A binder for this site on the ACB domain-containing protein from Cuscuta sect. Cleistogrammica faced a surface of mixed chemistry. Hydrophobic side chains, on a loop and the neighbouring helices, lay among lysines, amides and other polar groups, so covering the former risked depriving the latter of water. Every structure and every effect on binding described here was calculated, and none was measured.

The target sequence was MGLKEEFEEHAAKAKLLPESTPNEDQLILYGLYKQATVGKVNTDRPGIFSMKERAKWDAWKAVEGKTKDEAMNDYITKVKALHETATSS

The starting design, an 88-residue minibinder, was SAEDSRIAASILEKFYERNKARMSEEEAREVLKAIADAKGNLLSAKTIDDILDYIMSKELGDYTLNLNAEFDEAGRRAKLARLVKYFQ

Folding the sequences together gives this model.
């Protein structure tokens, strides 16, 4: 299975994570997903009142130094770790 | 609504006057723009809700990011009433 196919598999598995997944982990996954699929941030930072969208944008900005392949690998690793935590509780 | 926008403008003005000495340039610019937009009835219900959440986070010290939260018009009206009372 190629990297992109494995990434897409884990993106589907990420949708199965419980709603109780900490917001910090959800933001990390969001940022890595955007870096993996789009690359570095290409939009302006949302305004101060848009607190959710700002947090999401900041999570994407934080990983802009990663290549798309690095972001895919980190995403896969993070999804696996979160599912392992969810099943160990 | 135009009434909600006028109330939001009043809340924003009081927030600005209370906090302007410690606002960053970005915050001051955004707040002043929001005041003007509210007075012009240019803000959507969703944008008003975001503004109220922001002001409550800054004034009341309770900040909880909830990525799964959904817009709720009844909740927005409650926030308006709460902040009107708070700034009285």
């Amino acid at each position: 299975m190629g990297l992109k196919e494995e990434f897409e598999e884990h993106a589907a598995k990420a949708k199965l994570l419980p709603e109780s997944t900490p917001n910090e982990d959800q933001l990390i996954l969001y940022g890595l997903y955007k870096q993996a699929t789009v690359g570095k941030v290409n939009t302006d930072r949302p305004g101060i009142f848009s607190m959710k969208e700002r947090a999401k944008w900041d999570a994407w900005k934080a990983v802009e130094g990663k290549t798309k392949d690095e972001a895919m690998n980190d995403y896969i690793t993070k999804v696996k770790a979160l599912h392992e935590t969810a099943t160990s509780s | 609504s135009a009434e909600d926008s006028r109330i939001a403008a009043s809340i924003l003005e009081k927030f600005y006057e209370r906090n302007k000495a410690r606002m960053s340039e970005e915050e001051a610019r955004e707040v002043l723009k929001a005041i003007a937009d509210a007075k012009g009835n240019l803000l959507s219900a969703k944008t008003i809700d975001d503004i109220l959440d922001y002001i409550m986070s800054k004034e009341l010290g309770d900040y909880t990011l909830n990525l799964n939260a959904e817009f709720d018009e009844a909740g927005r009206r409650a926030k308006l009433a709460r902040l009107v009372k708070y700034f009285q």

The binder's second and third helices lay against target Gly47, Ile48, Phe49 and Met51, with a salt bridge to target Arg54. The binder loop after the third helix reached target Met51, Asn23, Gln26, Leu27 and Lys52. Each trial mutated the baseline, the best design so far, and was compared with it. Mutations always refer to the binder.

The first trial combined Leu12Phe, Val31Ala and Leu65Met. Leu12 had grazed target Phe49, Val31 had packed against it, and Leu65 had rested on target Lys52 while its backbone hydrogen-bonded to target Asn23. The set was predicted to be very harmful. No reliable binding pose emerged, so the cause was uncertain, although shortening Val31 may have left the phenyl ring less well covered.

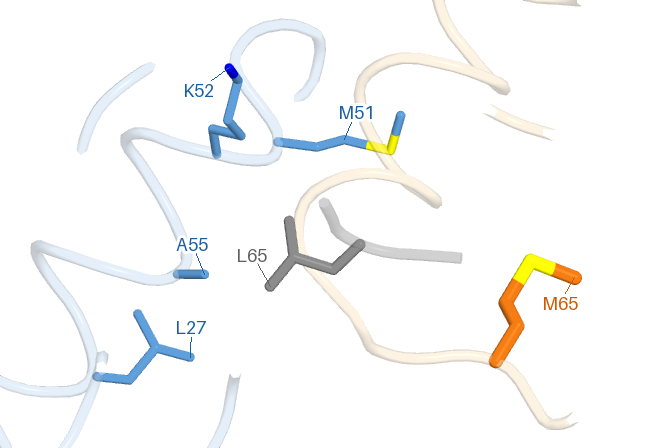
Leu65Met superimposed on the baseline pose near target Leu27, Met51, Lys52 and Ala55, with the old side chain gray, the new one orange and target residues blue. These views use one predicted model apiece and draw its polar contacts as dashes; the discussion ignores those that don't recur across predictions.

Asp50Tyr, Asn68His and Ala69Gly came next. Asp50 had leaned on target Phe49, Asn68 had brushed target Glu19 and Gln26, and the Ala69 backbone had hydrogen-bonded to target Lys52. The predicted effect was negative. Tyr50 still met Phe49, but neither His68 nor Gly69 held a lasting contact. Glycine may have made the loop too flexible to keep its hydrogen bond.

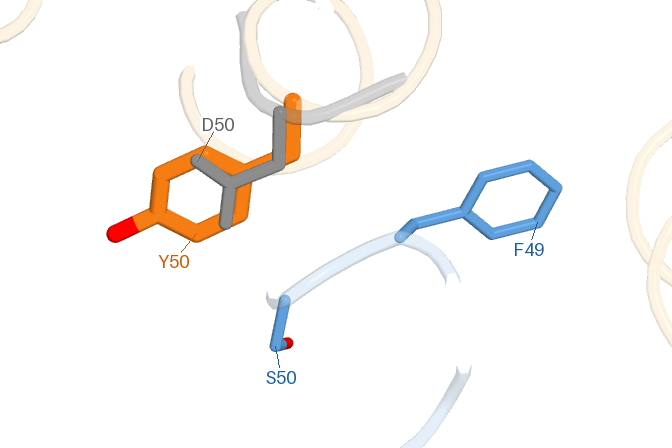
Asp50Tyr beside target Phe49 and Ser50.

In the third trial, Tyr63Phe altered a ring lying on target Met51, and Leu67Glu replaced a side chain resting on target Gln26 and Leu27. These mutations were expected to hurt. Phe63 stayed on Met51, joined by binder Ser57, but Glu67 disengaged, and the backbone hydrogen bonds from binder Leu65 and Ala69 disappeared. A carboxylate is costly to remove from water, which probably made it a poor substitute for leucine, even with target lysines nearby.

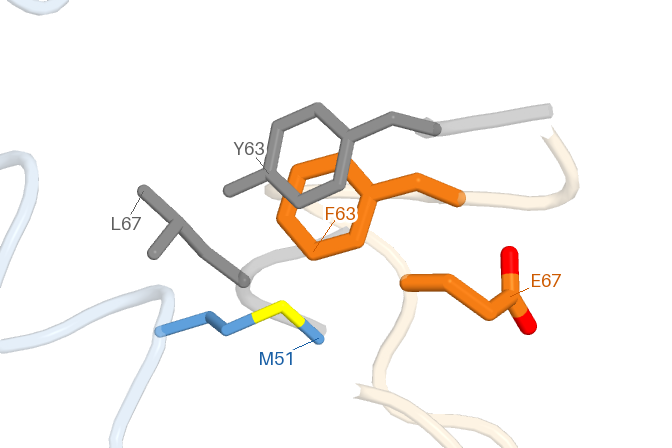
Leu67Glu and Tyr63Phe with target Met51, the old binder superimposed on the new pose.

Glu27Lys was then paired with Leu67Phe. Glu27 had lain against target Ile48, and Leu67 against target Gln26 and Leu27. The pair was predicted to be strongly harmful, and the binder could not be placed with confidence. A rigid ring may have fitted poorly at position 67, or the charge reversal may have been unwelcome on a lysine-rich target.

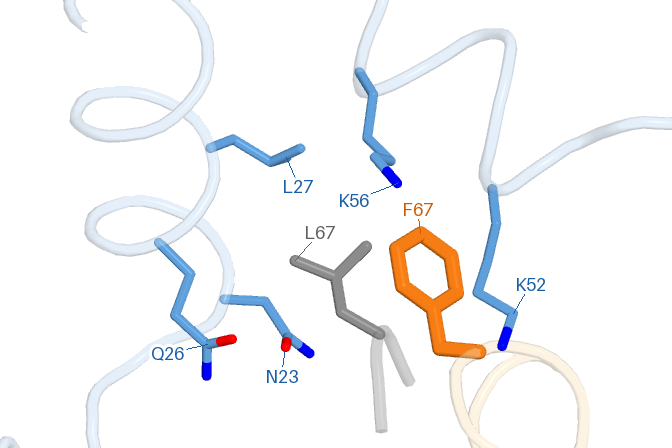
Leu67Phe superimposed on the baseline pose among target Asn23, Gln26, Leu27, Lys52 and Lys56.

The fifth trial introduced Asp53Ser, Tyr63Trp and Arg76Met. Asp53 had only skimmed target Met51, Tyr63 had packed on it, and Arg76, in the fourth helix, had no stable target contact. The predicted effect was positive, and all three mutations entered the baseline. Ser53 and Met76 remained peripheral, while Trp63 lay on Met51. Binder Ser57 now also reached Met51, and binder Leu65 settled against target Asn23 and Leu27. The broad indole plausibly covered the methionine better and helped seat the loop, though its contribution was not isolated.

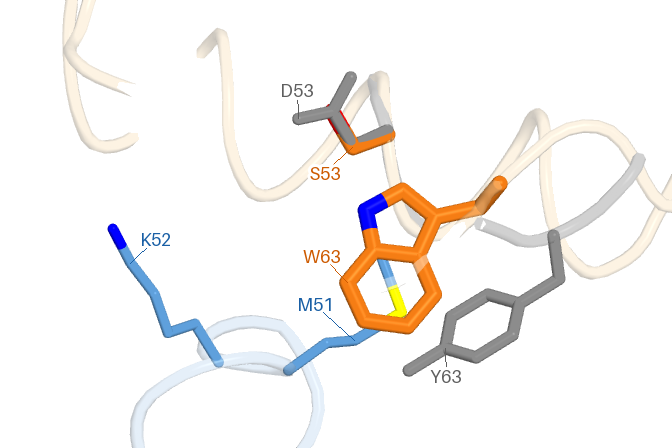
Tyr63Trp and Asp53Ser near target Met51 and Lys52.

Glu26Ile and Leu65Met followed. Glu26 had touched target Ile48 and formed the salt bridge with target Arg54, while Leu65 had fitted against target Asn23, Leu27 and Lys52. This combination was predicted to be harmful. Ile26 found no consistent partner. Met65 kept its backbone hydrogen bond but exchanged target Leu27 for Ala55, and binder Leu67 lost a backbone hydrogen bond that it made to Asn23 in the baseline. Either the missing charge pair or the altered loop packing could have been responsible.

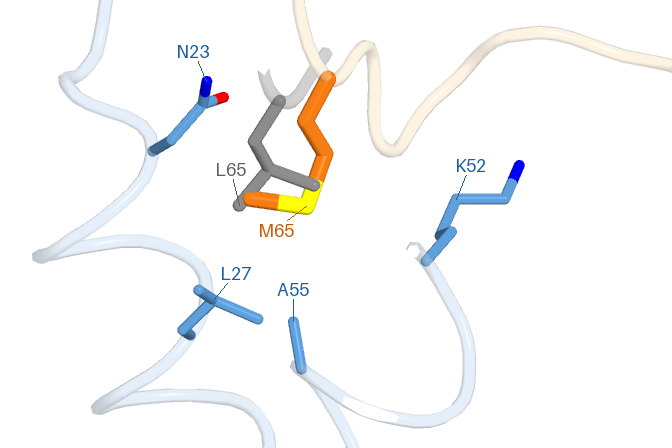
Leu65Met with target Asn23, Leu27, Lys52 and Ala55.

The seventh trial made Glu26Lys, at the partner of target Ile48 and Arg54, together with Leu67Gln. In this baseline, Leu67 nestled among target Asn23, Gln26, Leu27, Lys52 and Lys56, with its backbone bonded to Asn23. The mutations were expected to hurt badly. Neither new residue stayed on the target, and binder Glu27 left Ile48. Lysine would be repelled by Arg54, and glutamine probably lacked the nonpolar surface to replace leucine.

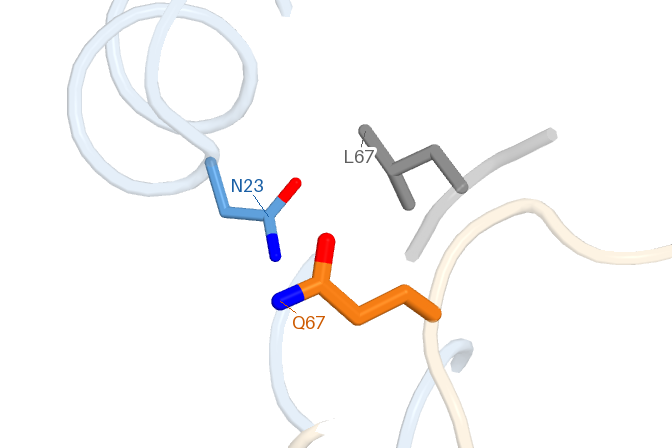
Leu67Gln near target Asn23, the old binder superimposed on the new pose.

Val31Arg and Leu67Asn changed, respectively, a helix residue against target Phe49 and the loop residue among target Asn23, Gln26, Leu27, Lys52 and Lys56. Their predicted effect was strongly negative, with no dependable pose. Both put polar groups where hydrocarbon had met the target, which may have weakened the two ends of the interface at once.

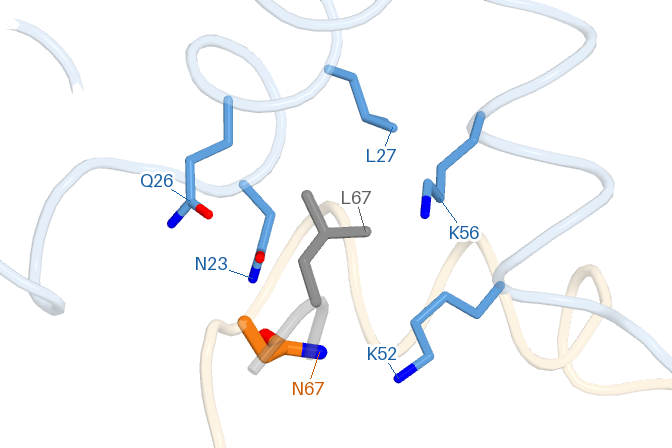
Leu67Asn superimposed on the baseline pose among target Asn23, Gln26, Leu27, Lys52 and Lys56.

The ninth trial joined Ser57Lys to Leu67Met. Ser57 had rested on target Met51, and Leu67 had occupied the same niche beside target Leu27. The pair was predicted to be helpful and was carried forward. Lys57 made only glancing contact with Met51, whereas Met67 kept all of leucine's contacts and added a backbone hydrogen bond to target Lys52. Being nonpolar but unbranched, methionine may have filled the niche while letting the backbone settle, although Lys57 could also have contributed.

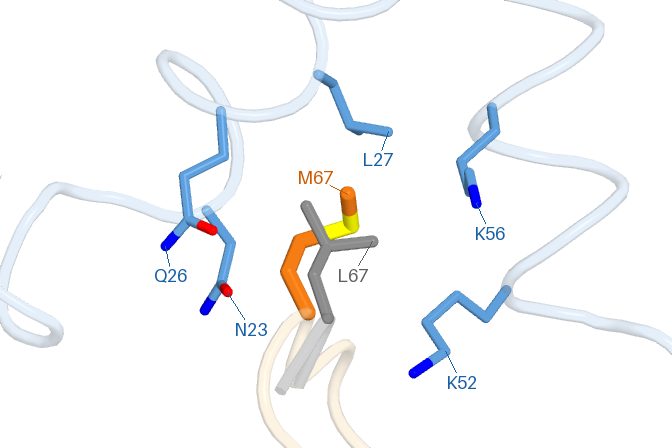
Leu67Met among target Asn23, Gln26, Leu27, Lys52 and Lys56.

Leu65Gln and Ala69Asp were tried next. Leu65 had packed against target Asn23, Leu27 and Lys52, and the backbones of Leu65 and Ala69 had bonded to Asn23 and Lys52, respectively. A large negative effect was predicted. Both hydrogen bonds survived, but Gln65 packed only against Lys52. This suggested that backbone bonding was insufficient without nonpolar cover for Leu27, though the aspartate may have carried its own cost.

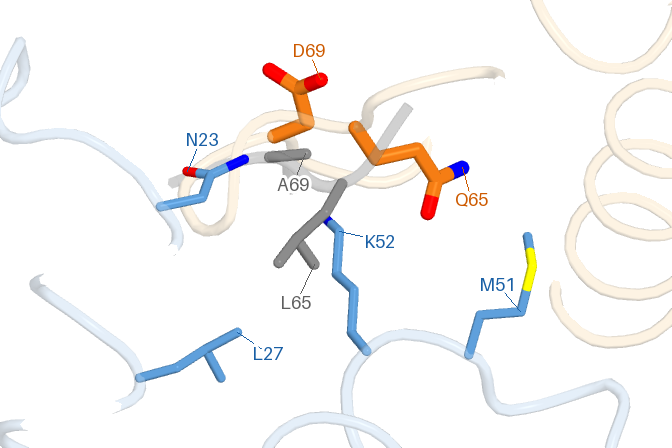
Leu65Gln and Ala69Asp with target Asn23, Leu27, Met51 and Lys52.

The eleventh trial combined Asn66Leu with Met67Trp. Asn66 had lightly touched target Asn23 and Lys52, while Met67 had filled its niche with backbone bonds to both. The changes were expected to hurt considerably. Leu66 merely grazed Lys52. Trp67 retained methionine's packing partners and hydrogen-bonded to Asn23 and Lys52, but binder Ala69 lost its bond to Lys52. The bulky ring may have distorted the loop, although the contacts hardly explained so large a penalty.

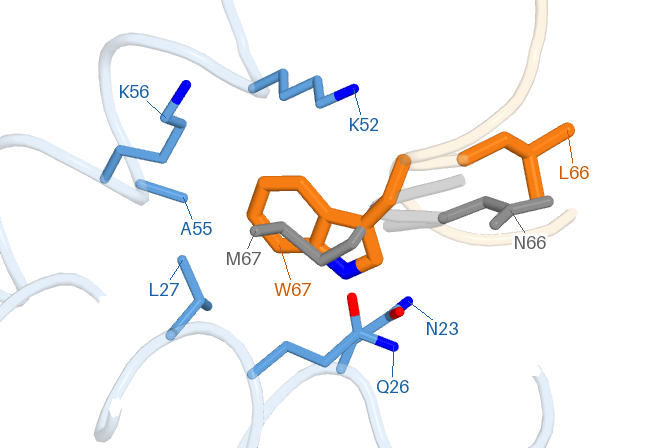
Met67Trp and Asn66Leu with target Asn23, Gln26, Leu27, Lys52, Ala55 and Lys56.

Asp50Gln and Asn66Thr then replaced a residue against target Phe49 and one at the fringe of target Asn23 and Lys52. They were predicted to be harmful. Each new side chain kept its predecessor's contacts, but binder Val31 left Phe49, and Met67 lost both its bond to Asn23 and its packing on Lys52. The effect seemed indirect, perhaps because β-branched threonine favoured a different loop conformation.

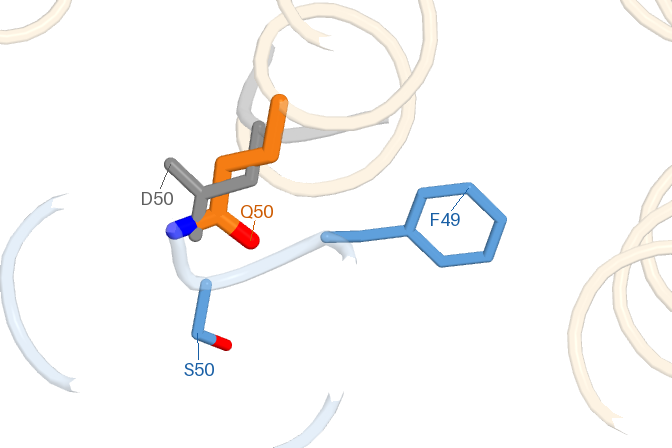
Asp50Gln beside target Phe49 and Ser50.

The thirteenth trial made Trp63Asn and Asn68Glu. Trp63 had covered target Met51, and Asn68 in this baseline hydrogen-bonded to the backbone of target Glu19. The predicted effect was severely negative. Asn63 made no lasting contact, binder Leu65 shifted from target Asn23 and Leu27 to Met51, and Met67 lost its bond to Asn23. Glu68 also brought a negative charge close to Glu19. Loss of the ring and charge repulsion probably both disturbed the loop.

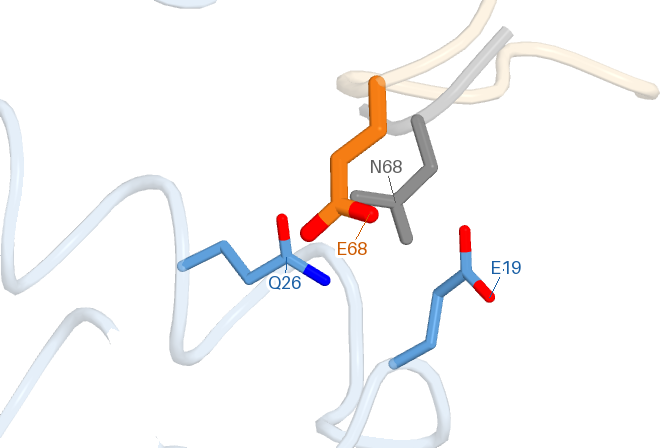
Asn68Glu near target Glu19 and Gln26.

Tyr54Met, Asn68Leu and Ala69Leu were introduced together. Tyr54 had spanned target Ile48, Phe49 and Met51, Asn68 had bonded to the backbone of target Glu19, and Ala69 to target Lys52. The set was predicted to be highly harmful and gave no trustworthy pose. Methionine probably could not reproduce the ring's broad surface, and a leucine side chain cannot hydrogen-bond as asparagine does.

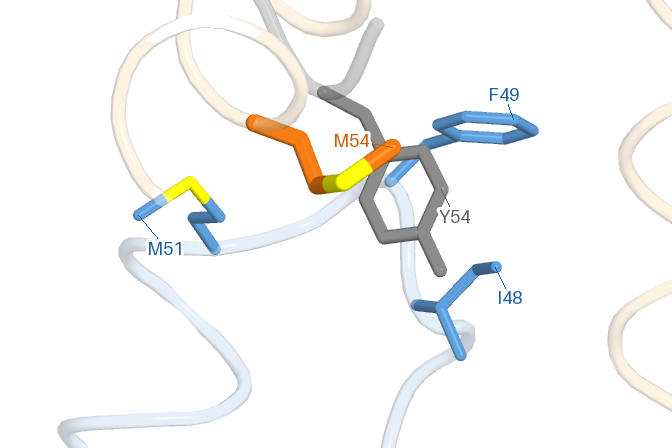
Tyr54Met with target Ile48, Phe49 and Met51.

The fifteenth trial paired Glu30Ala with Leu65Gln. Glu30 had lain along target Gly47 and Ile48, hydrogen-bonding to the Ile48 backbone, and Leu65 had engaged target Asn23, Leu27 and Lys52. These mutations were expected to hurt greatly. Ala30 touched target Ile48 and Phe49 but lacked the hydrogen bond, while Gln65 only brushed Asn23 and Lys52. Glutamine again failed to cover Leu27, consistent with a preference for leucine there.

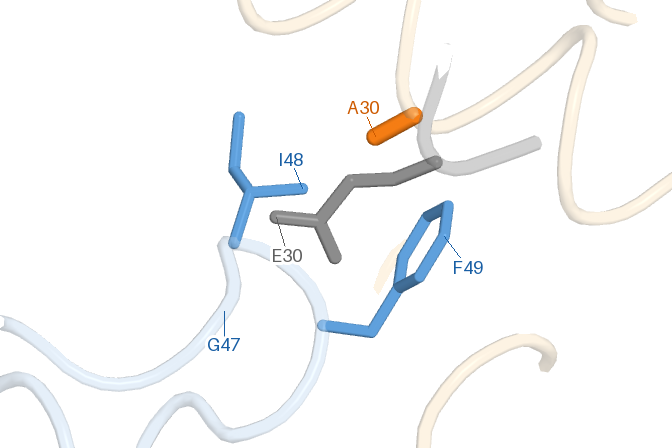
Glu30Ala with target Gly47, Ile48 and Phe49.

Glu30Arg, Ser53Pro and Tyr54Asp formed another trial. Glu30 had bonded to the backbone of target Ile48, Ser53 had skimmed target Met51, and Tyr54 had bridged target Ile48, Phe49 and Met51. The predicted effect was strongly negative, and no convincing pose was found. Proline may have disrupted the third helix, while aspartate offered a charge to a hydrophobic patch.

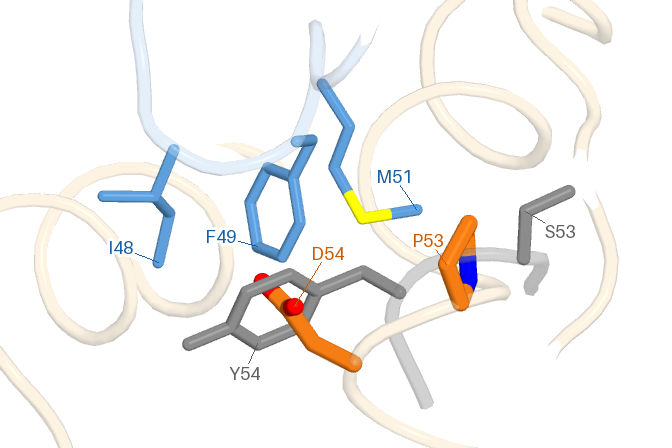
Tyr54Asp and Ser53Pro superimposed on the baseline pose near target Ile48, Phe49 and Met51.

The seventeenth trial combined Glu26Ile, Glu27Lys and Tyr54Lys. All three original residues had touched target Ile48, with Glu26 also pairing with target Arg54 and Tyr54 reaching target Phe49 and Met51. The combination was predicted to be very harmful, leaving the pose unresolved. It removed both the salt-bridging acid and the central ring, and the added positive charge may have been repelled by the target's basic residues.

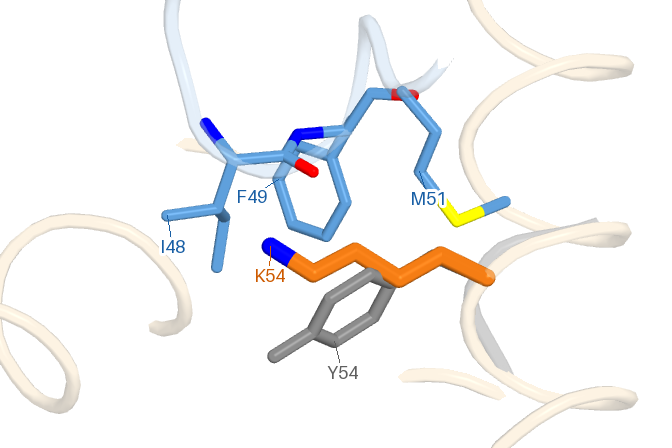
Tyr54Lys superimposed on the baseline pose near target Ile48, Phe49 and Met51.

The best design overall came from the ninth trial and carried Asp53Ser, Ser57Lys, Tyr63Trp, Leu67Met and Arg76Met. Its interface was modelled with confidence, and it was predicted to be far better than the starting design.

Its sequence was SAEDSRIAASILEKFYERNKARMSEEEAREVLKAIADAKGNLLSAKTIDDILSYIMKKELGDWTLNMNAEFDEAGMRAKLARLVKYFQ

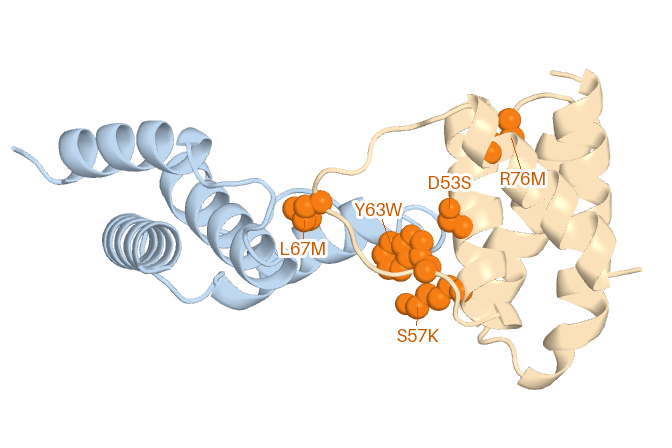
The whole final complex, with the target pale blue, the binder pale orange and side chains that differ from the start as orange spheres.

Because mutations always came in groups, the preferences at individual positions remained inferences. Around target Ile48, Phe49 and Met51, the predictions favoured aromatic cover from binder Tyr54 and Trp63, supported by the compact hydrophobic Val31, Ala34 and Ile51. At the edge of this patch they favoured keeping the binder's acids: Glu26 paired with target Arg54, Glu30 bonded to the target Ile48 backbone, and Glu27 and Asp50 lay against Ile48 and Phe49.

Near target Leu27, the predictions favoured aliphatic side chains on the binder loop, with leucine at 65 and methionine, or otherwise leucine, at 67. These accompanied backbone hydrogen bonds to target Asn23 and Lys52, while binder Ala69 also bonded to Lys52 and Asn68 to the backbone of target Glu19. The predictions argued against polar side chains at binder positions 65 and 67, aromatic bulk at 67, loss of the ring at 54 or 63, positive charge at 26, 27, 30 or 31, and an acid facing target Glu19.